# Substitutions in a minibinder against a Rhizobium formate dehydrogenase subunit

The target is the F4B subunit of formate dehydrogenase from Rhizobium, or possibly one domain of it. Its site is mostly helical, combining hydrophobic side chains with charged residues and loop backbone.

Target sequence: MSGHHHDAEAFLALVEQKRGQDTQRTPIQAAILTALELGIANDSRTFSRLLGISHALVLRELTALTERGDALHIVKRDERTLRTHYEPLAGAHPRTACINI

Starting binder, 81 residues: SRIAESLEREARIYRKVLRKTLEEFEKKYGKKYSEEMIKSIFEETIERLKKMGSPAYLLAKYNYEHFKREGKESFLLMVFN

Here is the predicted structure of the unmutated complex.
Amino acid sequence: MSGHHHDAEAFLALVEQKRGQDTQRTPIQAAILTALELGIANDSRTFSRLLGISHALVLRELTALTERGDALHIVKRDERTLRTHYEPLAGAHPRTACINI
Amino acid sequence: SRIAESLEREARIYRKVLRKTLEEFEKKYGKKYSEEMIKSIFEETIERLKKMGSPAYLLAKYNYEHFKREGKESFLLMVFN
């Protein structure tokens, strides 16, 4: 029954495309950026839930992304839960309508 | 969104199959989590998801790539968080 998988397959195809564009990105880093560009997750906890990836691992990948400094920046971190909110850097973000094509 | 809902379903499928596969390996080999055991768990999880026709096999592959890069501590975080 593959018919109900279309949207997840489309997302994962975009992740693979982004990986092909920057071979230094891990798959999880590419998925973080893809979800951000589509407007479906902009915090570590939401992303962790959507992709079934442990929150601790997501935090490690966000640190690596911010250390590169070319795609996103941290806006806020909850000190109790470590839930980390992030946004695209200017000129690299999908502020204009995120369209599922 | 439809994409987010679809992803959450696939993520749940991935975690269920991973957990069940892990439990089967634990029953046979104990809880020593050698790198070889972890590789087998991922490979079996991926194969099961592929047989199901589930795109969640890619989520399993992403976590497996992370494990191969970061070592077995990353696997323990994936499972015992």
């Amino acid at each position: 029954m593959s018919g109900h998988h279309h949207d997840a397959e489309a997302f994962l195809a975009l992740v693979e495309q982004k990986r092909g564009q920057d071979t230094q990105r891990t798959p999880i880093q590419a998925a973080i950026l893809t979800a951000l560009e589509l407007g479906i997750a902009n915090d570590s906890r939401t992303f962790s839930r959507l992709l079934g990836i442990s929150h601790a691992l997501v935090l490690r990948e966000l640190t690596a992304l911010t250390e590169r400094g070319d795609a996103l920046h941290i806006v806020k971190r909850d000190e109790r839960t470590l839930r980390t909110h992030y946004e695209p850097l200017a000129g690299a973000h999908p502020r204009t309508a995120c369209i599922n094509i | 969104s439809r994409i987010a809902e679809s992803l959450e379903r696939e993520a749940r499928i991935y975690r269920k199959v991973l957990r069940k596969t892990l439990e089967e390996f634990e029953k046979k080999y104990g809880k020593k989590y050698s790198e070889e055991m972890i590789k087998s768990i991922f490979e079996e999880t991926i194969e099961r998801l592929k047989k199901m026709g589930s795109p969640a096999y890619l989520l399993a592959k992403y976590n497996y790539e992370h494990f191969k890069r970061e070592g077995k501590e990353s696997f323990l975080l994936m499972v015992f968080n």

The binder engages through helices 1, 3 and 4. Every structure and binding effect here comes from computation rather than experiment. Each mutant is built on the best design so far, called the working design. Target residues are labelled as such, and the rest are the binder's.

## Alanine 4 to tyrosine, glutamate 8 to phenylalanine, asparagine 81 to tyrosine

In helix 1, Ala4 and Glu8 touch target Leu50, and Glu8 forms a salt bridge with target Arg49. Terminal Asn81 grazes target Ser54.

This mutant is predicted to bind more weakly than the starting design. Phe8 loses the salt bridge and neither tyrosine gains a partner, so the rings seem to offer little in return.

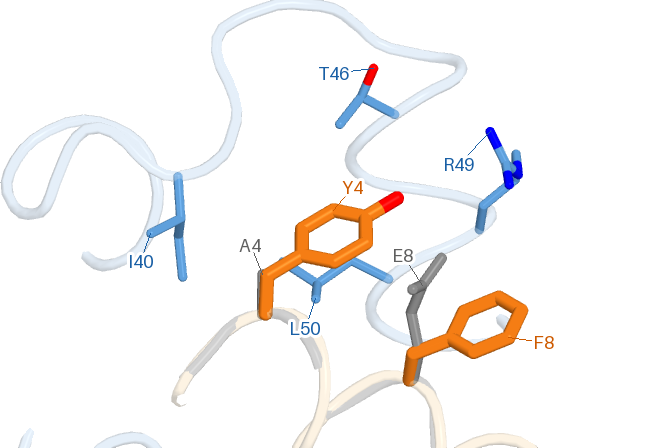
Glutamate 8 to phenylalanine and alanine 4 to tyrosine near target Arg49 and Leu50, with old side chains gray, new ones orange and target residues blue. Here and below, any dashes link polar atoms that lie close in one sampled model; the text follows the consensus of the predictions, so the two can differ.

## Arginine 2 to methionine, proline 55 to phenylalanine, arginine 69 to serine

Arg2 pairs with target Asp7. In helix 3, Pro55 rests on target His5 and Glu9, and Arg69 on target Thr26.

These substitutions produce a large predicted loss in binding. Met2 cannot form the salt bridge, Phe55 keeps only target Glu9, and Ser69 has no steady partner. Any of these could contribute.

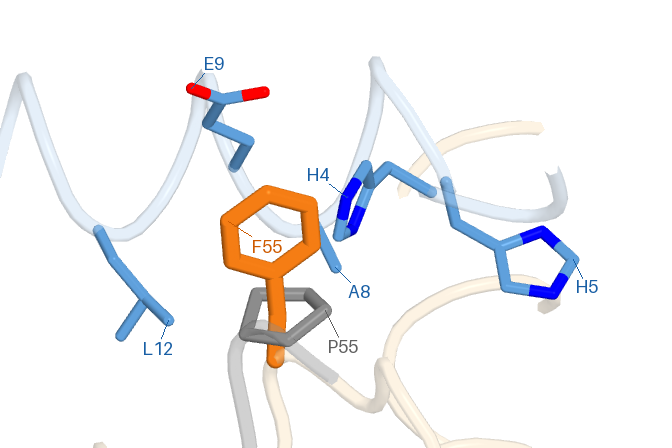
Proline 55 to phenylalanine near target His5 and Glu9.

## Leucine 7 to lysine, leucine 77 to phenylalanine, methionine 78 to lysine

Leu7 sits among target Ala8, Phe11 and Leu51. In helix 4, Leu77 and Met78 both meet target Leu57.

Modelled affinity drops sharply. The mutant cannot be placed reliably, so its contacts are unknown. Putting two charges against hydrophobic surface is a plausible cause.

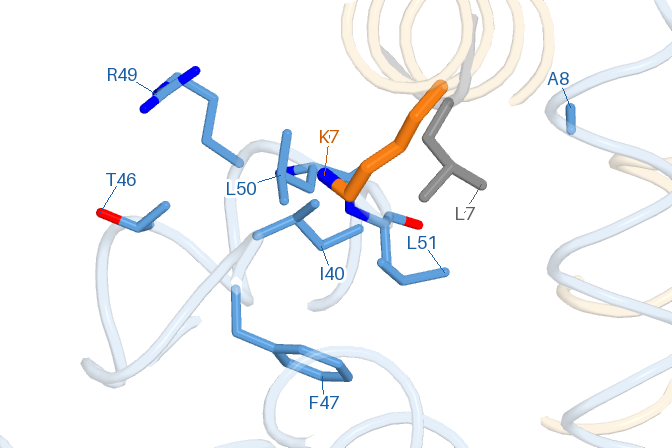
Leucine 7 to lysine, overlaid on the earlier pose, near target Ala8, Leu50 and Leu51.

## Alanine 11 to serine, asparagine 63 to leucine, asparagine 81 to tyrosine

Ala11 in helix 1 touches target Leu51. Asn63 in helix 3 hardly reaches target Ile53 and Leu57, and Asn81 grazes target Ser54.

Computed binding is tighter, and this becomes the working design. Ser11 hydrogen-bonds to the backbone of target Leu50 and Leu51, Leu63 meets target Ile53, and Tyr81 lies against target Ser54. Unchanged Tyr14 gains backbone bonds too. Matching hydroxyls to backbone and leucine to hydrophobic surface probably helps, though no substitution is isolated.

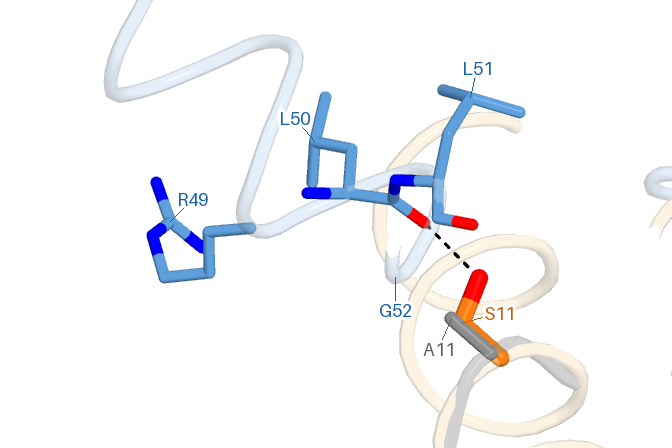
Alanine 11 to serine beside target Leu50 and Leu51.

## Proline 55 to alanine, glutamate 65 to lysine, tyrosine 81 to asparagine

Pro55 touches target His5 and Glu9, Glu65 in helix 3 pairs with target Arg19, and Tyr81 contacts target Ser54.

Next to the working design, this mutant is predicted to bind about equally well, and it is not kept. Lys65 pairs with target Glu16 but lies near positive target Arg19, effects that may cancel. Ala55 retains target His5, and Asn81 meets target Ala56.

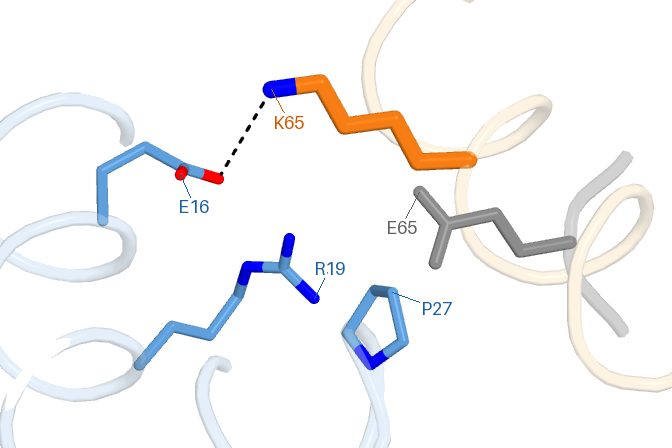
Glutamate 65 to lysine near target Glu16 and Arg19.

## Serine 1 to asparagine, tyrosine 14 to phenylalanine, arginine 69 to methionine

Ser1 brushes target Ile40, and Tyr14 bonds to the backbone of target Leu51 and Gly52. Arg69 touches target Thr26 and pairs with target Glu61.

The mutant is modelled as a worse binder. Asn1 settles against target Ile40, but Phe14 disengages and Met69 loses the salt bridge. The missing hydroxyl and charge are both suspects.

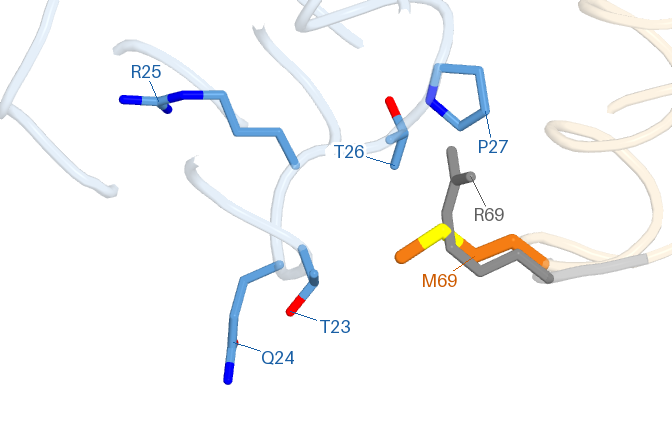
Arginine 69 to methionine near target Thr26, with the old binder overlaid on the new pose.

## Leucine 7 to tryptophan, proline 55 to asparagine, methionine 78 to leucine

Leu7 contacts target Ala8, Phe11 and Leu51, Pro55 meets target His5 and Glu9, and Met78 now only skims target Ser54 and Leu57.

This mutant is expected to bind far more weakly. Yet Trp7 reaches target Leu12 and Leu50, Asn55 bonds to target His5, and Leu78 meets target Ile53 and Leu57. These contacts do not explain the drop, although Ser6 loses a backbone bond, hinting that the bulky ring shifts helix 1.

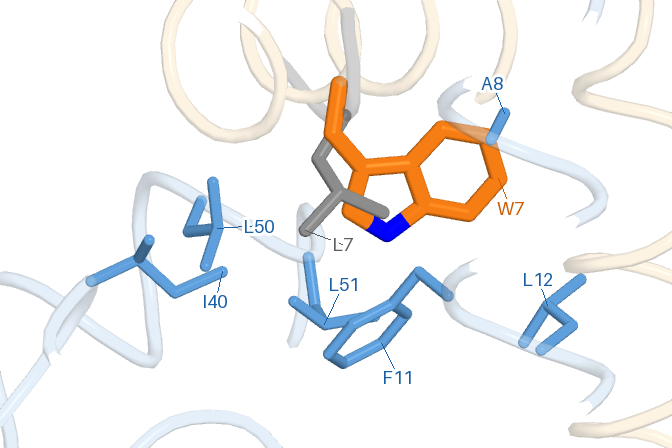
Leucine 7 to tryptophan among target Ala8, Phe11, Leu12 and Leu50.

## Proline 55 to alanine, tyrosine 62 to leucine, tyrosine 81 to asparagine

Tyr62 in helix 3 lies against target Val15 and Pro27 and hydrogen-bonds to target Glu16. Pro55 touches target His5 and Glu9, and Tyr81 target Ser54.

Together these produce a predicted gain in binding, and all three enter the working design. Leu62 keeps the hydrophobic contacts without the hydrogen bond, Ala55 keeps both partners, and Asn81 makes only light contact. The other two substitutions gave no net gain alongside Lys65, which suggests, without proving, that the smaller Leu62 lets helix 3 sit better.

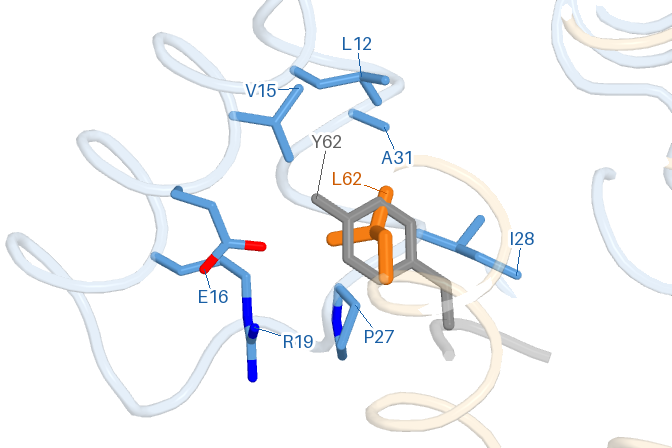
Tyrosine 62 to leucine near target Val15, Glu16 and Pro27.

## Alanine 4 to leucine, serine 11 to glutamine, leucine 58 to methionine

Ala4 now touches target Ile40, Ser11 bonds to the backbone of target Arg49 and Leu50, and Leu58 in helix 3 meets target Glu9.

Predicted affinity decreases. Leu4 switches to target Leu50 and Met58 adds target Leu12, but Gln11 bonds only to target Arg49, and His66 loses its bond to target Glu61. Glutamine may be too long for this close approach.

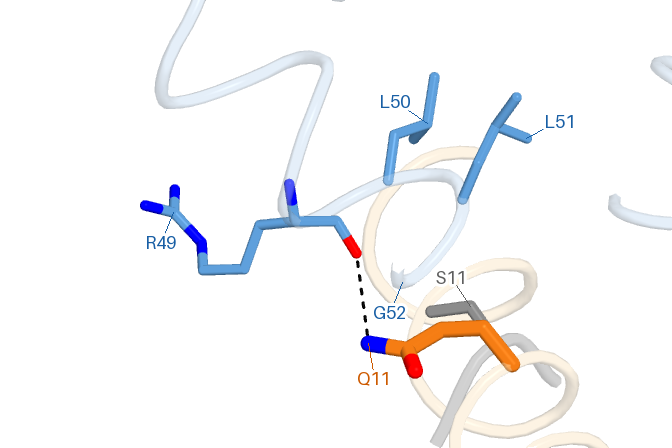
Serine 11 to glutamine beside target Arg49 through Gly52.

## Isoleucine 3 to phenylalanine, leucine 62 to isoleucine, glutamate 65 to leucine

Ile3 contacts target Asp7, Leu62 covers target Val15 and Pro27, and Glu65 now only grazes target Arg19 and Pro27.

The computed result is weaker binding. Phe3 adds target Leu38 and Ile40, Ile62 trades target Val15 for target Phe11 and Leu12, and Leu65 meets target Pro27. Ser6 and Ser11 each lose a backbone bond while Ser6 gains others, so the new packing may displace helix 1.

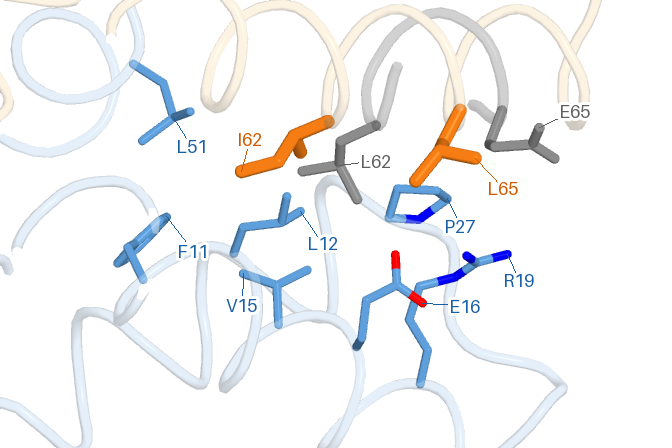
Leucine 62 to isoleucine and glutamate 65 to leucine near target Val15, Arg19 and Pro27.

## Arginine 9 to tryptophan, leucine 58 to proline, leucine 77 to alanine

Arg9 brushes target His4, Leu58 meets target Glu9, and Leu77 lies across target Ala56, Leu57 and Arg60.

This mutant is predicted to bind worse. Trp9 finds no steady partner, Pro58 shifts to target Leu12, and Ala77 almost disengages. Lost packing is a likely cost, and proline may also strain helix 3.

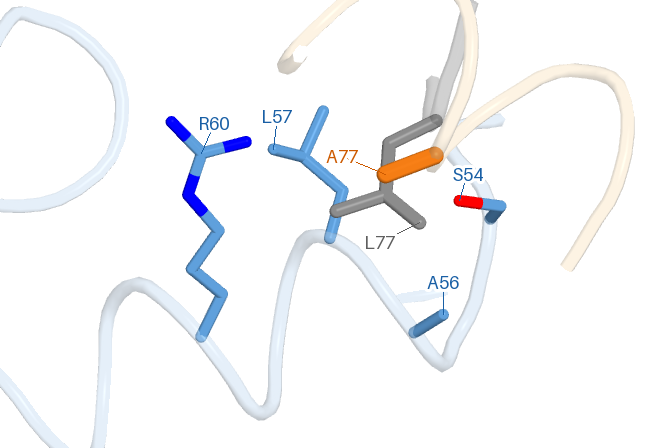
Leucine 77 to alanine near target Ala56, Leu57 and Arg60.

## Alanine 4 to glutamate, leucine 63 to isoleucine, arginine 69 to leucine

Ala4 touches target Ile40, and Leu63 target Ile28 and Ile53. Arg69 now bonds to the loop backbone of target Thr23, Gln24 and Arg25.

This is a worse predicted binder. Glu4 adds target Leu50 and Ile63 keeps both partners, while Leu69 touches only target Pro27. Its side chain cannot hydrogen-bond to the loop, which probably contributes.

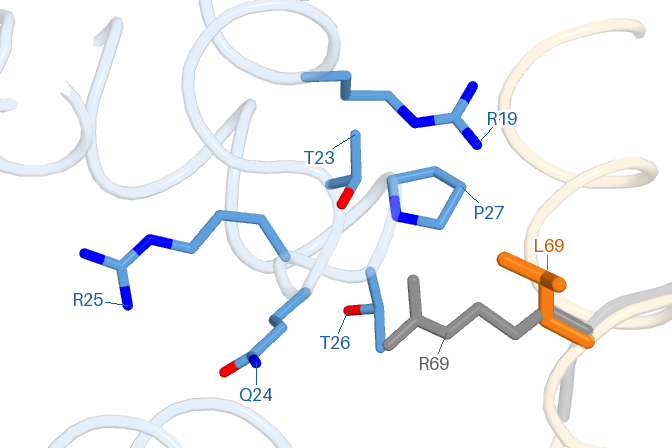
Arginine 69 to leucine beside target Thr23 through Pro27.

## Serine 1 to threonine, leucine 59 to methionine, leucine 63 to methionine

Ser1 skims target Ile40. In helix 3, Leu59 contacts target Leu12 and Leu51, and Leu63 target Ile28 and Ile53.

Weaker binding is expected here. All three positions keep their partners, so their contacts offer no explanation. Flexible methionines may cost more to hold in place, and Ser11 and Met78 each lose a backbone bond.

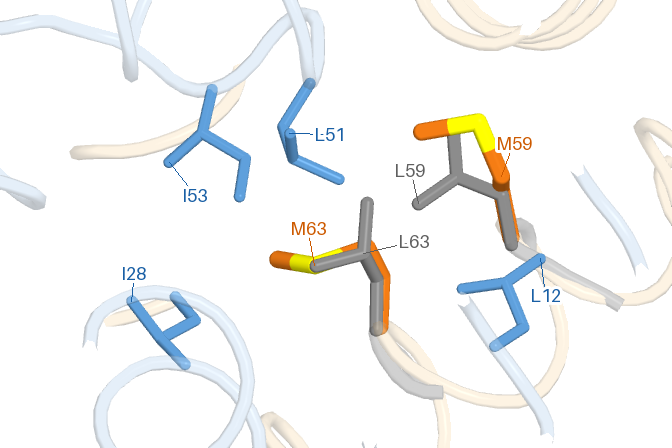
Leucines 59 and 63 to methionine among target Leu12, Ile28, Leu51 and Ile53.

## Serine 11 to glycine, alanine 55 to proline, arginine 69 to methionine

Ser11 and Arg69 both bond to target backbone, while Ala55 touches target His5 and Glu9.

These substitutions produce a modelled loss in binding. Gly11 and Met69 give up those bonds, and Pro55 retains only target Glu9. Lost polar contacts seem a likely reason, and glycine may loosen helix 1.

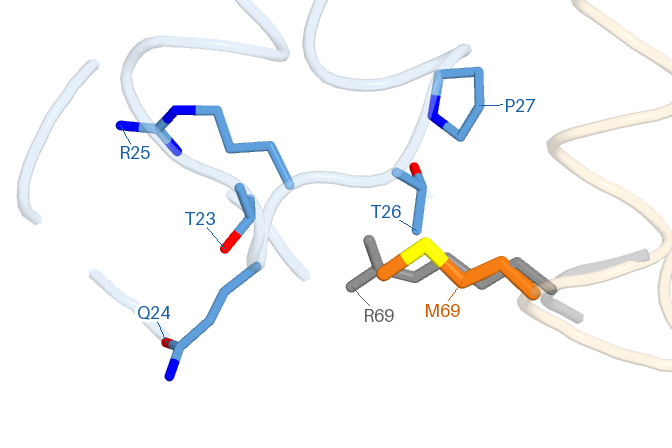
Arginine 69 to methionine beside target Thr23 through Pro27.

## Isoleucine 3 to leucine, alanine 4 to glutamine, leucine 59 to histidine

Ile3 meets target Asp7, Ala4 target Ile40, and Leu59 target Leu12 and Leu51.

Computed affinity falls. Leu3 reaches target Ile40 and Gln4 bonds to its backbone, but His59 makes only glancing contacts. A polar ring probably suits the two target leucines poorly.

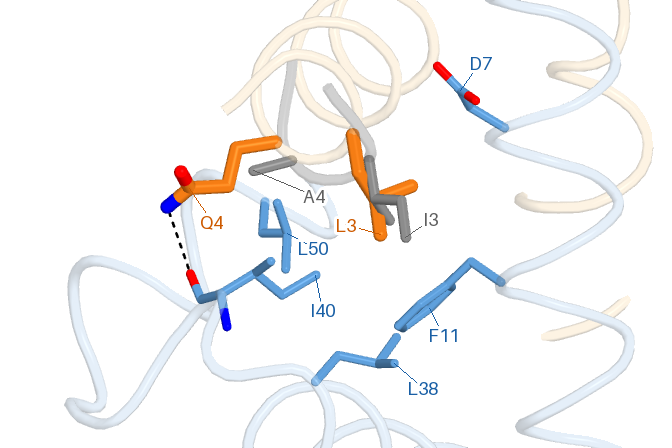
Isoleucine 3 to leucine and alanine 4 to glutamine near target Asp7, Ile40 and Leu50.

## Serine 11 to glycine, leucine 63 to histidine, histidine 66 to asparagine

Ser11 bonds to target backbone, and Leu63 touches target Ile28 and Ile53. His66 spans target Thr26 through Ile28, bonding to the latter's backbone and to target Glu61.

Computed binding is far weaker. Gly11 loses its bonds, His63 loses target Ile28, and Asn66 keeps the backbone bond but loses target Thr26 and Glu61. Weakening both helices' contacts at once may explain the large drop.

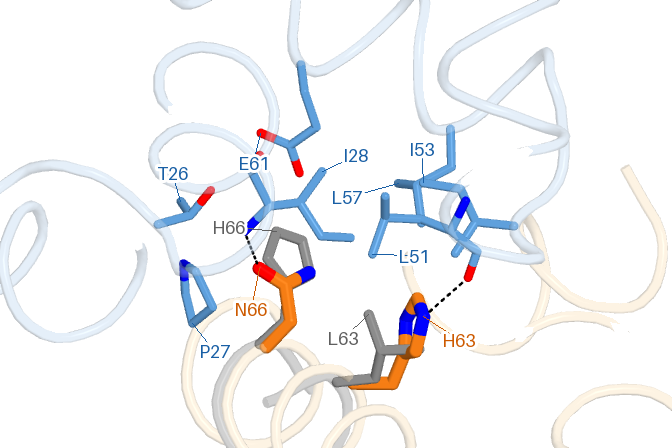
Histidine 66 to asparagine and leucine 63 to histidine near target Ile28, Ile53 and Glu61.

## The resulting design and what the target favors

The best design carries alanine 11 to serine, proline 55 to alanine, tyrosine 62 to leucine and asparagine 63 to leucine. It is predicted to bind far better than the start, with a confidently modelled interface.

Final sequence: SRIAESLERESRIYRKVLRKTLEEFEKKYGKKYSEEMIKSIFEETIERLKKMGSAAYLLAKLLYEHFKREGKESFLLMVFN

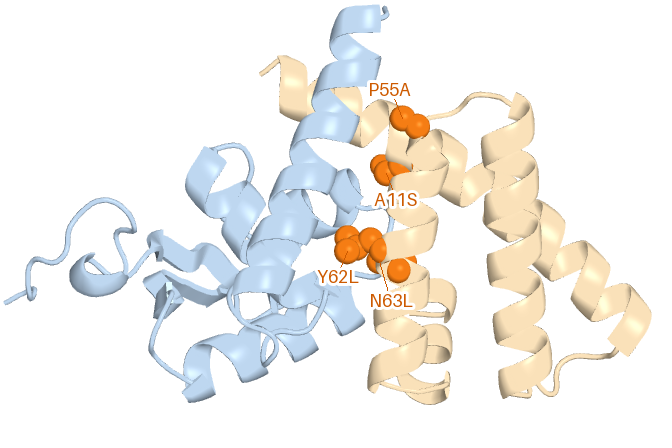
The final complex, with the target pale blue, the binder pale orange and side chains that differ from the start as orange spheres.

Because the substitutions come in groups, preferences at single positions are inferences. The predictions favor leucines at binder positions 7, 59, 62, 63 and 77, covering hydrophobic surface that includes target Phe11, Leu12, Val15, Ile28, Ile53 and Leu57. Alanine suffices at 4 and 55.

Around that core they favor polar groups that reach target backbone: a small hydroxyl at 11, histidine at 66 and arginine at 69. Arg2 and Glu8 complement the charges of target Asp7 and Arg49.

They disfavor lysine or histidine in place of the core leucines, tryptophan at 7, alanine at 77, and removing the groups that bond to backbone. Even swapping a core leucine for isoleucine or methionine accompanies weaker predicted binding, and a larger side chain that touches more of the target is often no improvement.